# Nanobody variants against a bacterial nuclear transport factor 2 family protein

The nanobody covered a patch of loops, helices and strands on its target, a bacterial nuclear transport factor 2 family protein. This surface was rich in tryptophans, with aliphatic and polar side chains among them.

Target sequence: MKLQNVFIGVLCLACFTTVQAQSDKEQVQAAILDYVEGIYEVQPERIKRSVHPQLMKKGFWRPQDQSAYKDETVMTFDQLVELAGKWNAKGWLPEDAPKEIEIYDVLDKTAVAKLTAYWGVDYFHLAKYDDKWMITNVLWQSLPAQEKVAQND

Starting nanobody: EVQLVESGGGLVQPGGSLTLSCAASGSIGIIPYMAWYRQAPGKKRELVAEIIMTGKINYMDSVKGRFTISRDNAKNSVYLQMNSLRAEDTAVYYCAAEALSSAPVIDLHWGQGTLVTVSS

Here is the predicted structure of the unmutated complex.
Amino acid sequence: MKLQNVFIGVLCLACFTTVQAQSDKEQVQAAILDYVEGIYEVQPERIKRSVHPQLMKKGFWRPQDQSAYKDETVMTFDQLVELAGKWNAKGWLPEDAPKEIEIYDVLDKTAVAKLTAYWGVDYFHLAKYDDKWMITNVLWQSLPAQEKVAQND
Amino acid sequence: EVQLVESGGGLVQPGGSLTLSCAASGSIGIIPYMAWYRQAPGKKRELVAEIIMTGKINYMDSVKGRFTISRDNAKNSVYLQMNSLRAEDTAVYYCAAEALSSAPVIDLHWGQGTLVTVSS
Repeated sequence: MKLQNVFIGVLCLACFTTVQAQSDKEQVQAAILDYVEGIYEVQPERIKRSVHPQLMKKGFWRPQDQSAYKDETVMTFDQLVELAGKWNAKGWLPEDAPKEIEIYDVLDKTAVAKLTAYWGVDYFHLAKYDDKWMITNVLWQSLPAQEKVAQND
Repeated sequence: EVQLVESGGGLVQPGGSLTLSCAASGSIGIIPYMAWYRQAPGKKRELVAEIIMTGKINYMDSVKGRFTISRDNAKNSVYLQMNSLRAEDTAVYYCAAEALSSAPVIDLHWGQGTLVTVSS
């Protein structure tokens, strides 16, 4: 009788502690997935839940048929939400479009990560607000020219 | 900046055929989406046919089986073959495209239109 009660008590305690754990790194990855998949899958609500409303987003775009980057562009939170509803609304994006995430560092309140997506590379800063990780800054560019194209020049 | 130029409009008798062409030019990146719209006098502009760069096509119901959209990605061009034309097909036909040609935003571009008149 005493041995069974000790087993049940220990199992309940262990199960309770393991079920509630979710790492900051997993939450950072989930926020970045919300960002890229929110755009790819036309789900602007995923942007709203993963991106801070005071977003600072800027970047450099080079059309694939051009050799030079255009001047710096800036995008607000509201513009990003609108973009997510329009960008792939016609379903033109290839199914194999990249969404490679590399998390460089995760601290108690801040994180740094990289996304490689169809449009190029996004460098993210994230911060934790009331136990929720949100994207605060995006510095991005379209992909660099390929090595074989550069070798031909 | 992307520019769209339509051609191929004209006067044709009922039951006749026309081919519309639209070429995109200028500083062109990727053109994920091309379409034909039309606007008859006093009517709203309406989608006729659309094609995405992967080849998926939609038609408005009234033109299915009579009209065929196609695109040539190498020429950044879209075509509308119009067969069995009817008086109600009379309209200005507009080429439209969504392009990744400026900033990171996808933008909708329009041609100036080409007139199709179907009349006896």

Nothing was tested at the bench, so every structure and every change in binding is a model's prediction. Residues are numbered sequentially along each chain, without an antibody numbering scheme. Each round mutated the baseline, meaning the best nanobody so far, and was compared with it.

## 1. L100K

L100, in CDR3, lay at the edge of contact with target W61, W87 and W92. Lysine brought a large predicted loss and was discarded. The variant could not be placed reliably, possibly because a charge is costly to shield from water among these rings.

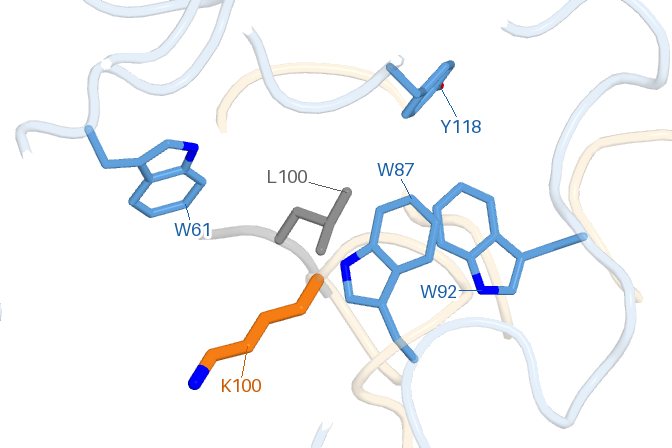
L100K laid onto the baseline pose near target W61, W87, W92 and Y118, with the old side chain gray, the new one orange and target residues blue. Each close-up shows one of several predicted models, with close polar atoms joined by dashes; the text goes by what most predictions agree on, which may be fewer bonds.

## 2. I106G

I106 of CDR3 rested against target W87 and W92. The glycine variant was predicted to bind worse, and the baseline stood. Its pose was uncertain, but deleting the side chain probably removed hydrophobic contact and loosened the loop.

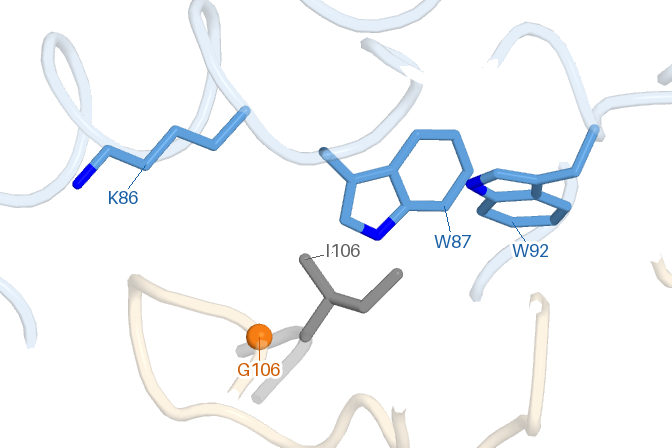
I106G with target K86, W87 and W92.

## 3. I52M

In CDR2, I52 leaned on target W92. Predicted affinity was lower with methionine, so isoleucine stayed. No dependable complex emerged; a longer, more flexible chain may fit poorly beside that ring.

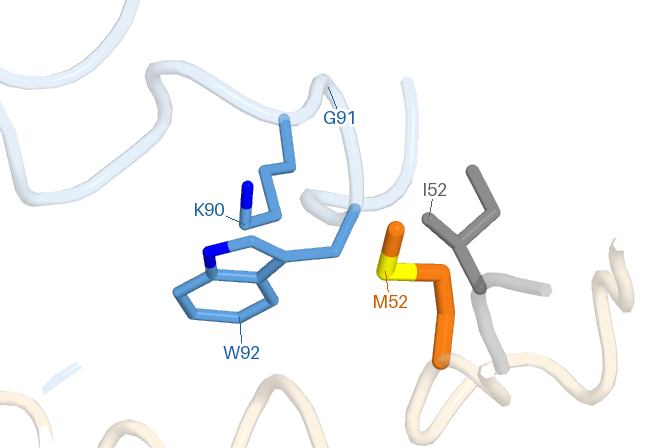
I52M beside target K90, G91 and W92.

## 4. A103M

A103 of CDR3 contacted target T73. Methionine left predicted affinity about the same and was not adopted. It reached target W61, W119 and W140, while binder P104 traded target W140 for M75. The contacts gained and lost may have balanced.

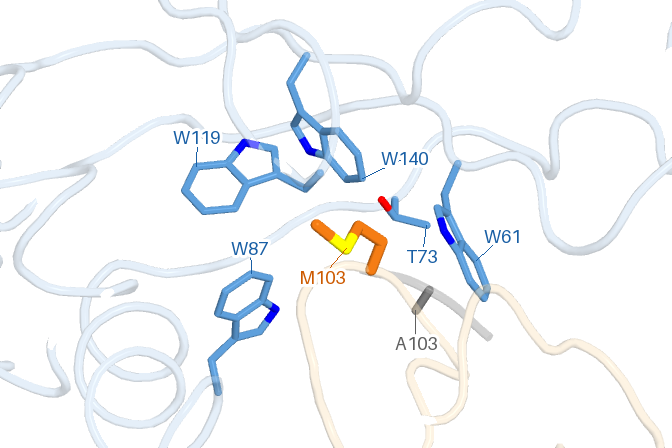
A103M among target W61, T73, W87, W119 and W140.

## 5. M53P+E98D

M53 in CDR2 lay against target W92, and E98 in CDR3 against target K90. The double mutant was predicted to bind far worse and was dropped. Its placement was unresolved. Proline could have strained CDR2 and aspartate could have fallen short of the lysine, but this round could not separate the two.

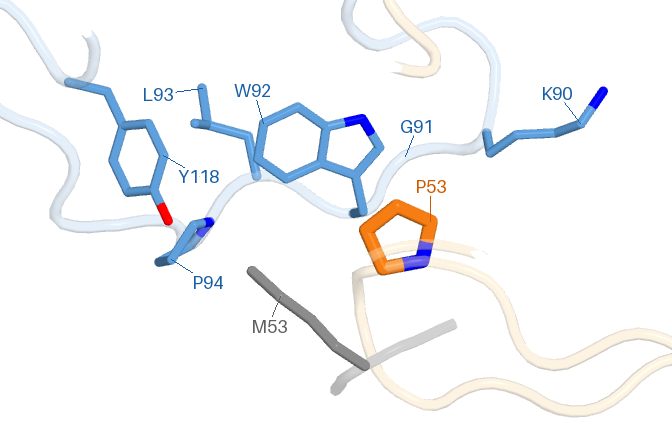
M53P laid onto the baseline pose, with target K90, W92, P94 and Y118.

## 6. M53W

Binder M53, a neighbor of target W92, was mutated alone to tryptophan. A large predicted loss followed, and methionine was retained. The model settled on no trustworthy pose, perhaps because a rigid indole could not fit where methionine did.

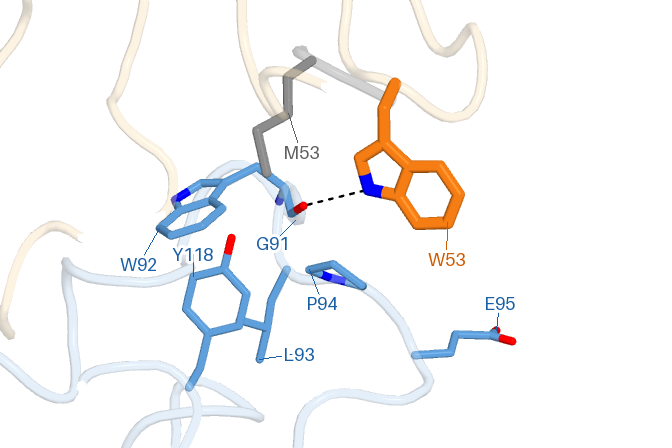
M53W near target W92, L93, P94 and Y118.

## 7. P32S

P32 of CDR1 sat against target W92. With serine, predicted affinity was far lower, so the baseline held. The new contacts could not be assigned. Proline offers a nonpolar ring and restrains the backbone, and serine probably gave up both advantages.

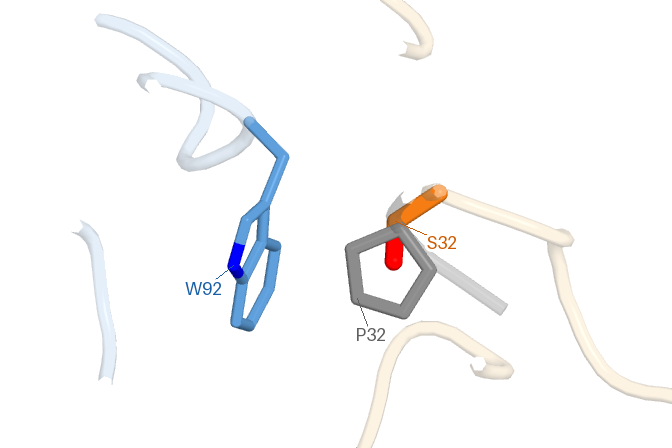
P32S next to target W92.

## 8. I30L+I106Y

I30 of CDR1 touched target Y118, while binder I106 met target W87 and W92. The pair gave a predicted loss and was set aside. Either change of shape might have disturbed packing, but with both made together and the pose unclear, neither could be blamed.

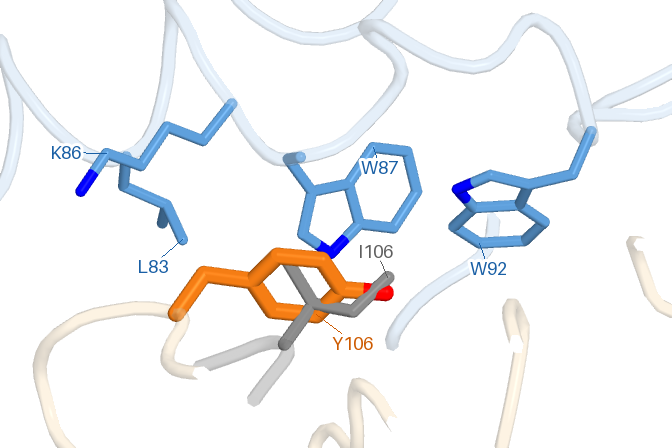
I106Y with target L83, K86, W87 and W92.

## 9. A103I

Binder A103, beside target T73, became isoleucine. The variant was predicted to bind about as well as the baseline, which remained in place. Isoleucine only grazed target W61, and binder I28 gained a hydrogen bond to target Q64, backbone to backbone. The added bulk seemed tolerated but of little use.

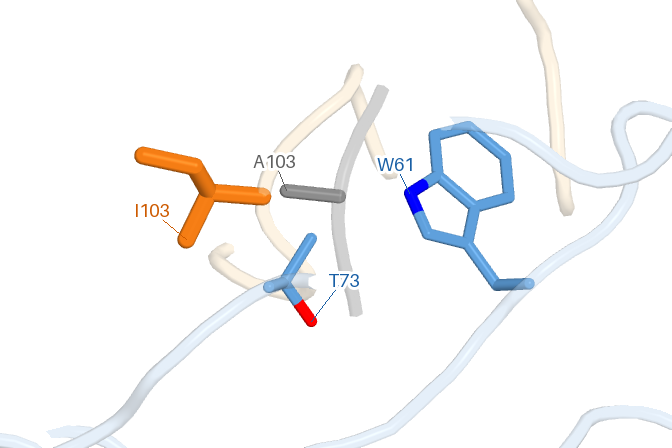
A103I near target W61 and T73.

## 10. E98D

Binder E98, which lay along target K90, was shortened to aspartate with no accompanying mutation. Predicted affinity was far lower, and glutamate stayed. No reliable pose was found, but since the charge was conserved, reach probably mattered. This mutation could have sufficed for the loss in round 5, leaving the effect of M53P unknown.

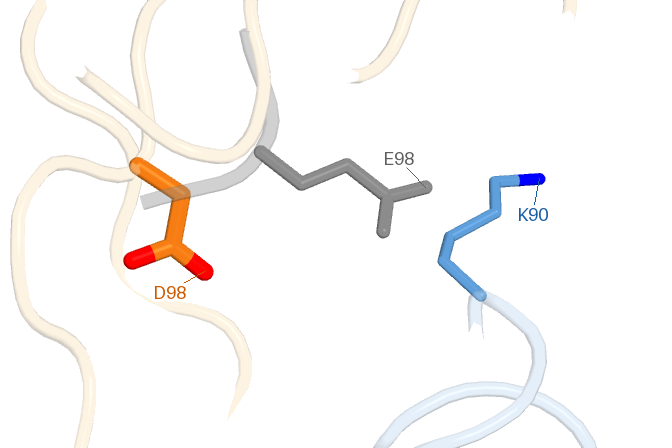
E98D beside target K90.

## 11. T54I+P104F

T54 of CDR2 brushed target W92, and P104 of CDR3 rested on target W140. Together the mutations gave a predicted gain, and the variant became the baseline. I54 packed against target W92 and P94, and F104 against target T73, V74 and M75. Binder L100 also closed onto target W92, and binder A103 onto target W140. Broader hydrophobic coverage likely helped, though neither mutation was tried alone.

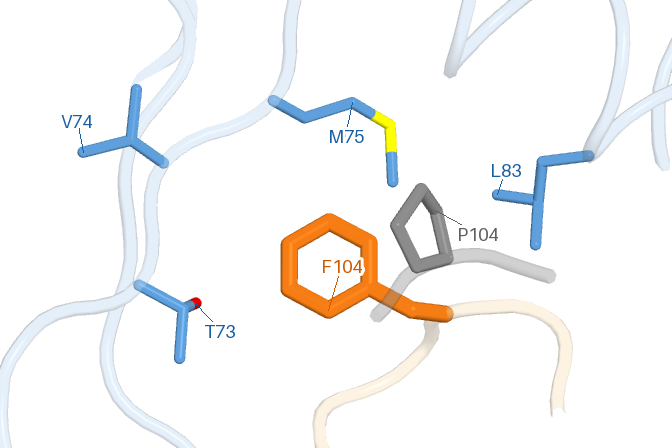
P104F with target T73, V74, M75 and L83, the old binder laid onto the new pose.

## 12. F104L

Binder F104 covered target T73, V74 and M75. Leucine made no appreciable difference to predicted affinity, so phenylalanine was kept. L104 only skimmed target L83, and binder I30 lost contact with target W92. The contacts did not explain why this sparser interface fared as well.

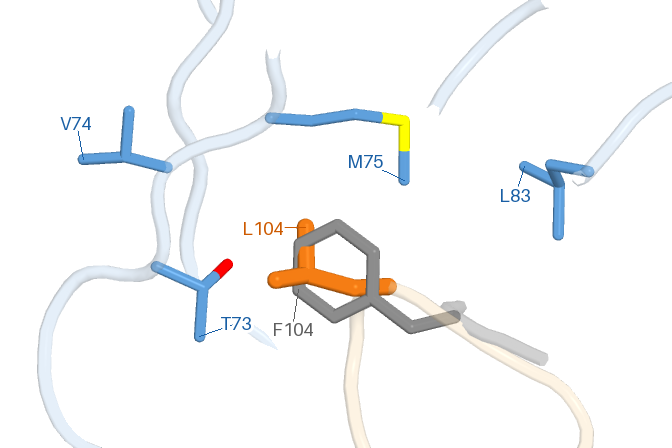
F104L near target T73, V74, M75 and L83.

## 13. I52T

Binder I52, against target W92, became threonine. This variant was predicted to bind far better and took over as the baseline. T52 still touched the tryptophan, but the pose shifted. Binder I54 reached target L93, and binder A103 gained contact with target W61 and a backbone hydrogen bond to target W87. Binder I30 and L100 no longer packed against target W92, and binder F104 left target T73.

Threonine keeps isoleucine's branching in a smaller, more polar form, which may have let the loops seat better. That would also fit the predicted loss with the longer methionine.

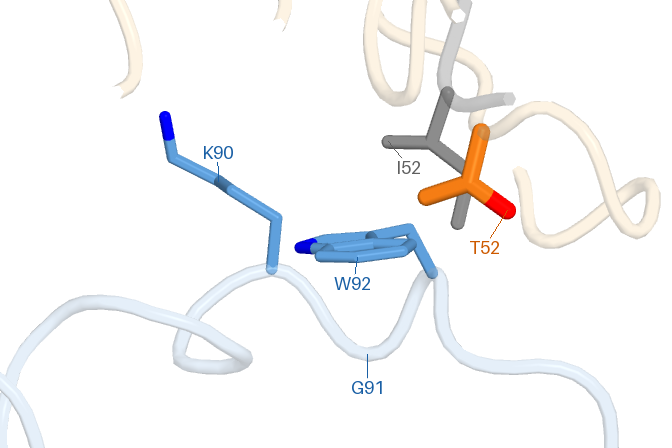
I52T beside target K90, G91 and W92.

## 14. A103Y+F104Y

Binder A103 now touched target W61 and W140 and made its backbone bond to W87, while binder F104 sat among target M75, L83, W119 and W140. With tyrosine at both positions, predicted affinity was lower, and neither was kept.

Y103 met target M75 and W140, and Y104 met target K57, M75, L83 and W140. Binder I30 regained target W92, but binder M53 lost target P94. Crowding at 103 or a poorly accommodated hydroxyl at 104 could have been responsible.

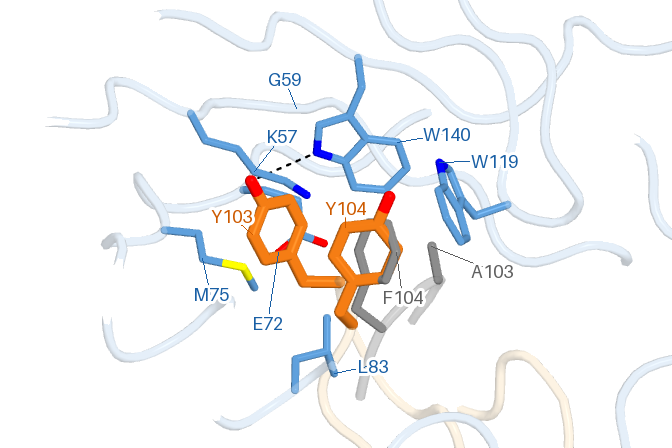
A103Y+F104Y among target K57, M75, L83, W119 and W140.

## 15. S101R

S101 of CDR3 made only glancing contact with target W61. Predicted affinity was essentially unchanged by arginine, and serine remained. The new side chain was just as loosely engaged with that tryptophan, suggesting a peripheral position.

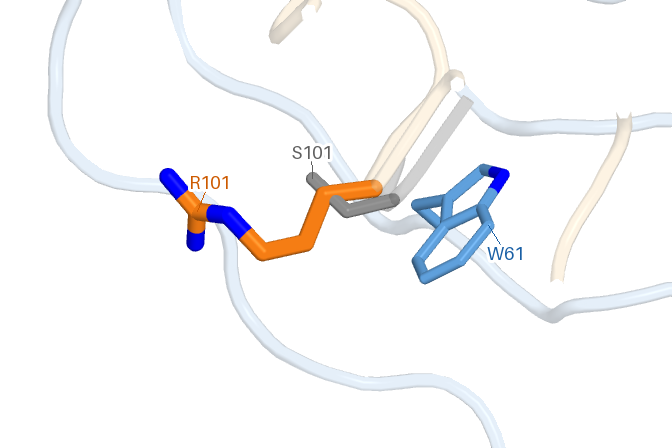
S101R near target W61.

## 16. Y33V

Y33 of CDR1 lay against target K90. Valine produced a predicted gain and was carried forward. It kept that contact, while binder E50 formed a salt bridge with the same lysine and binder F104 reached target W87. Removing the ring may have made room for the charges to pair.

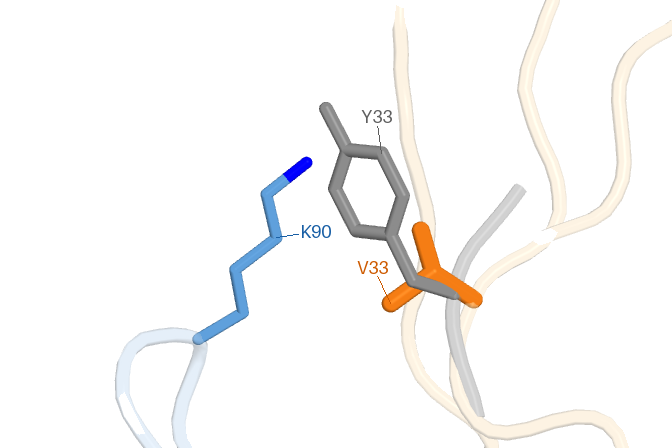
Y33V beside target K90.

## The best design

The highest-ranked variant carried Y33V+I52T+T54I+P104F. It was predicted to bind far better than the start, and its interface was modelled with confidence.

Final nanobody: EVQLVESGGGLVQPGGSLTLSCAASGSIGIIPVMAWYRQAPGKKRELVAEITMIGKINYMDSVKGRFTISRDNAKNSVYLQMNSLRAEDTAVYYCAAEALSSAFVIDLHWGQGTLVTVSS

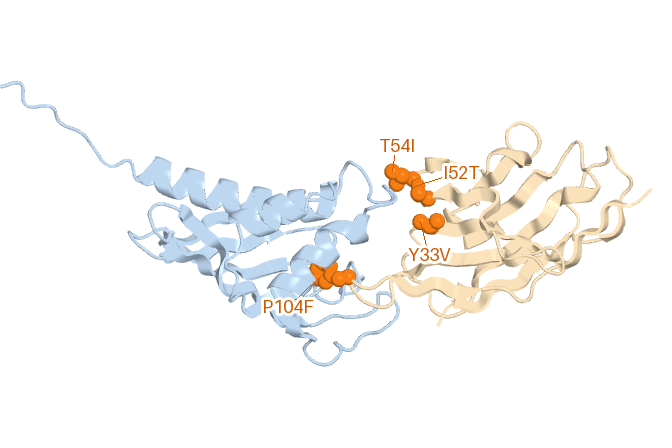
The whole final complex, with the target pale blue, the binder pale orange and side chains that differ from the start as orange spheres.

## What this target wants from a binder

The predictions favored close, mostly nonpolar packing around target W92, supplied by binder P32, T52, M53, I54 and I106. Small, branched threonine suited position 52 best. At target K90 they favored a compact valine at binder position 33 and glutamates at 50 and 98, both forming salt bridges.

In CDR3, alanine sufficed at 103 against target W61 and W140, while F104 occupied the hydrophobic patch of target M75, L83, W87, W119 and W140. Leucine did about as well at 104 before the pose shifted, and the predicted benefit of F104 was never separated from that of I54.

The predictions argued against lysine at binder position 100, a shorter acid at 98, serine at 32, methionine at 52, tryptophan at 53, glycine at 106, and the pairs I30L+I106Y and A103Y+F104Y. Overall, they favored side chains sized to fit the target's tryptophans, with acids long enough to reach its lysine.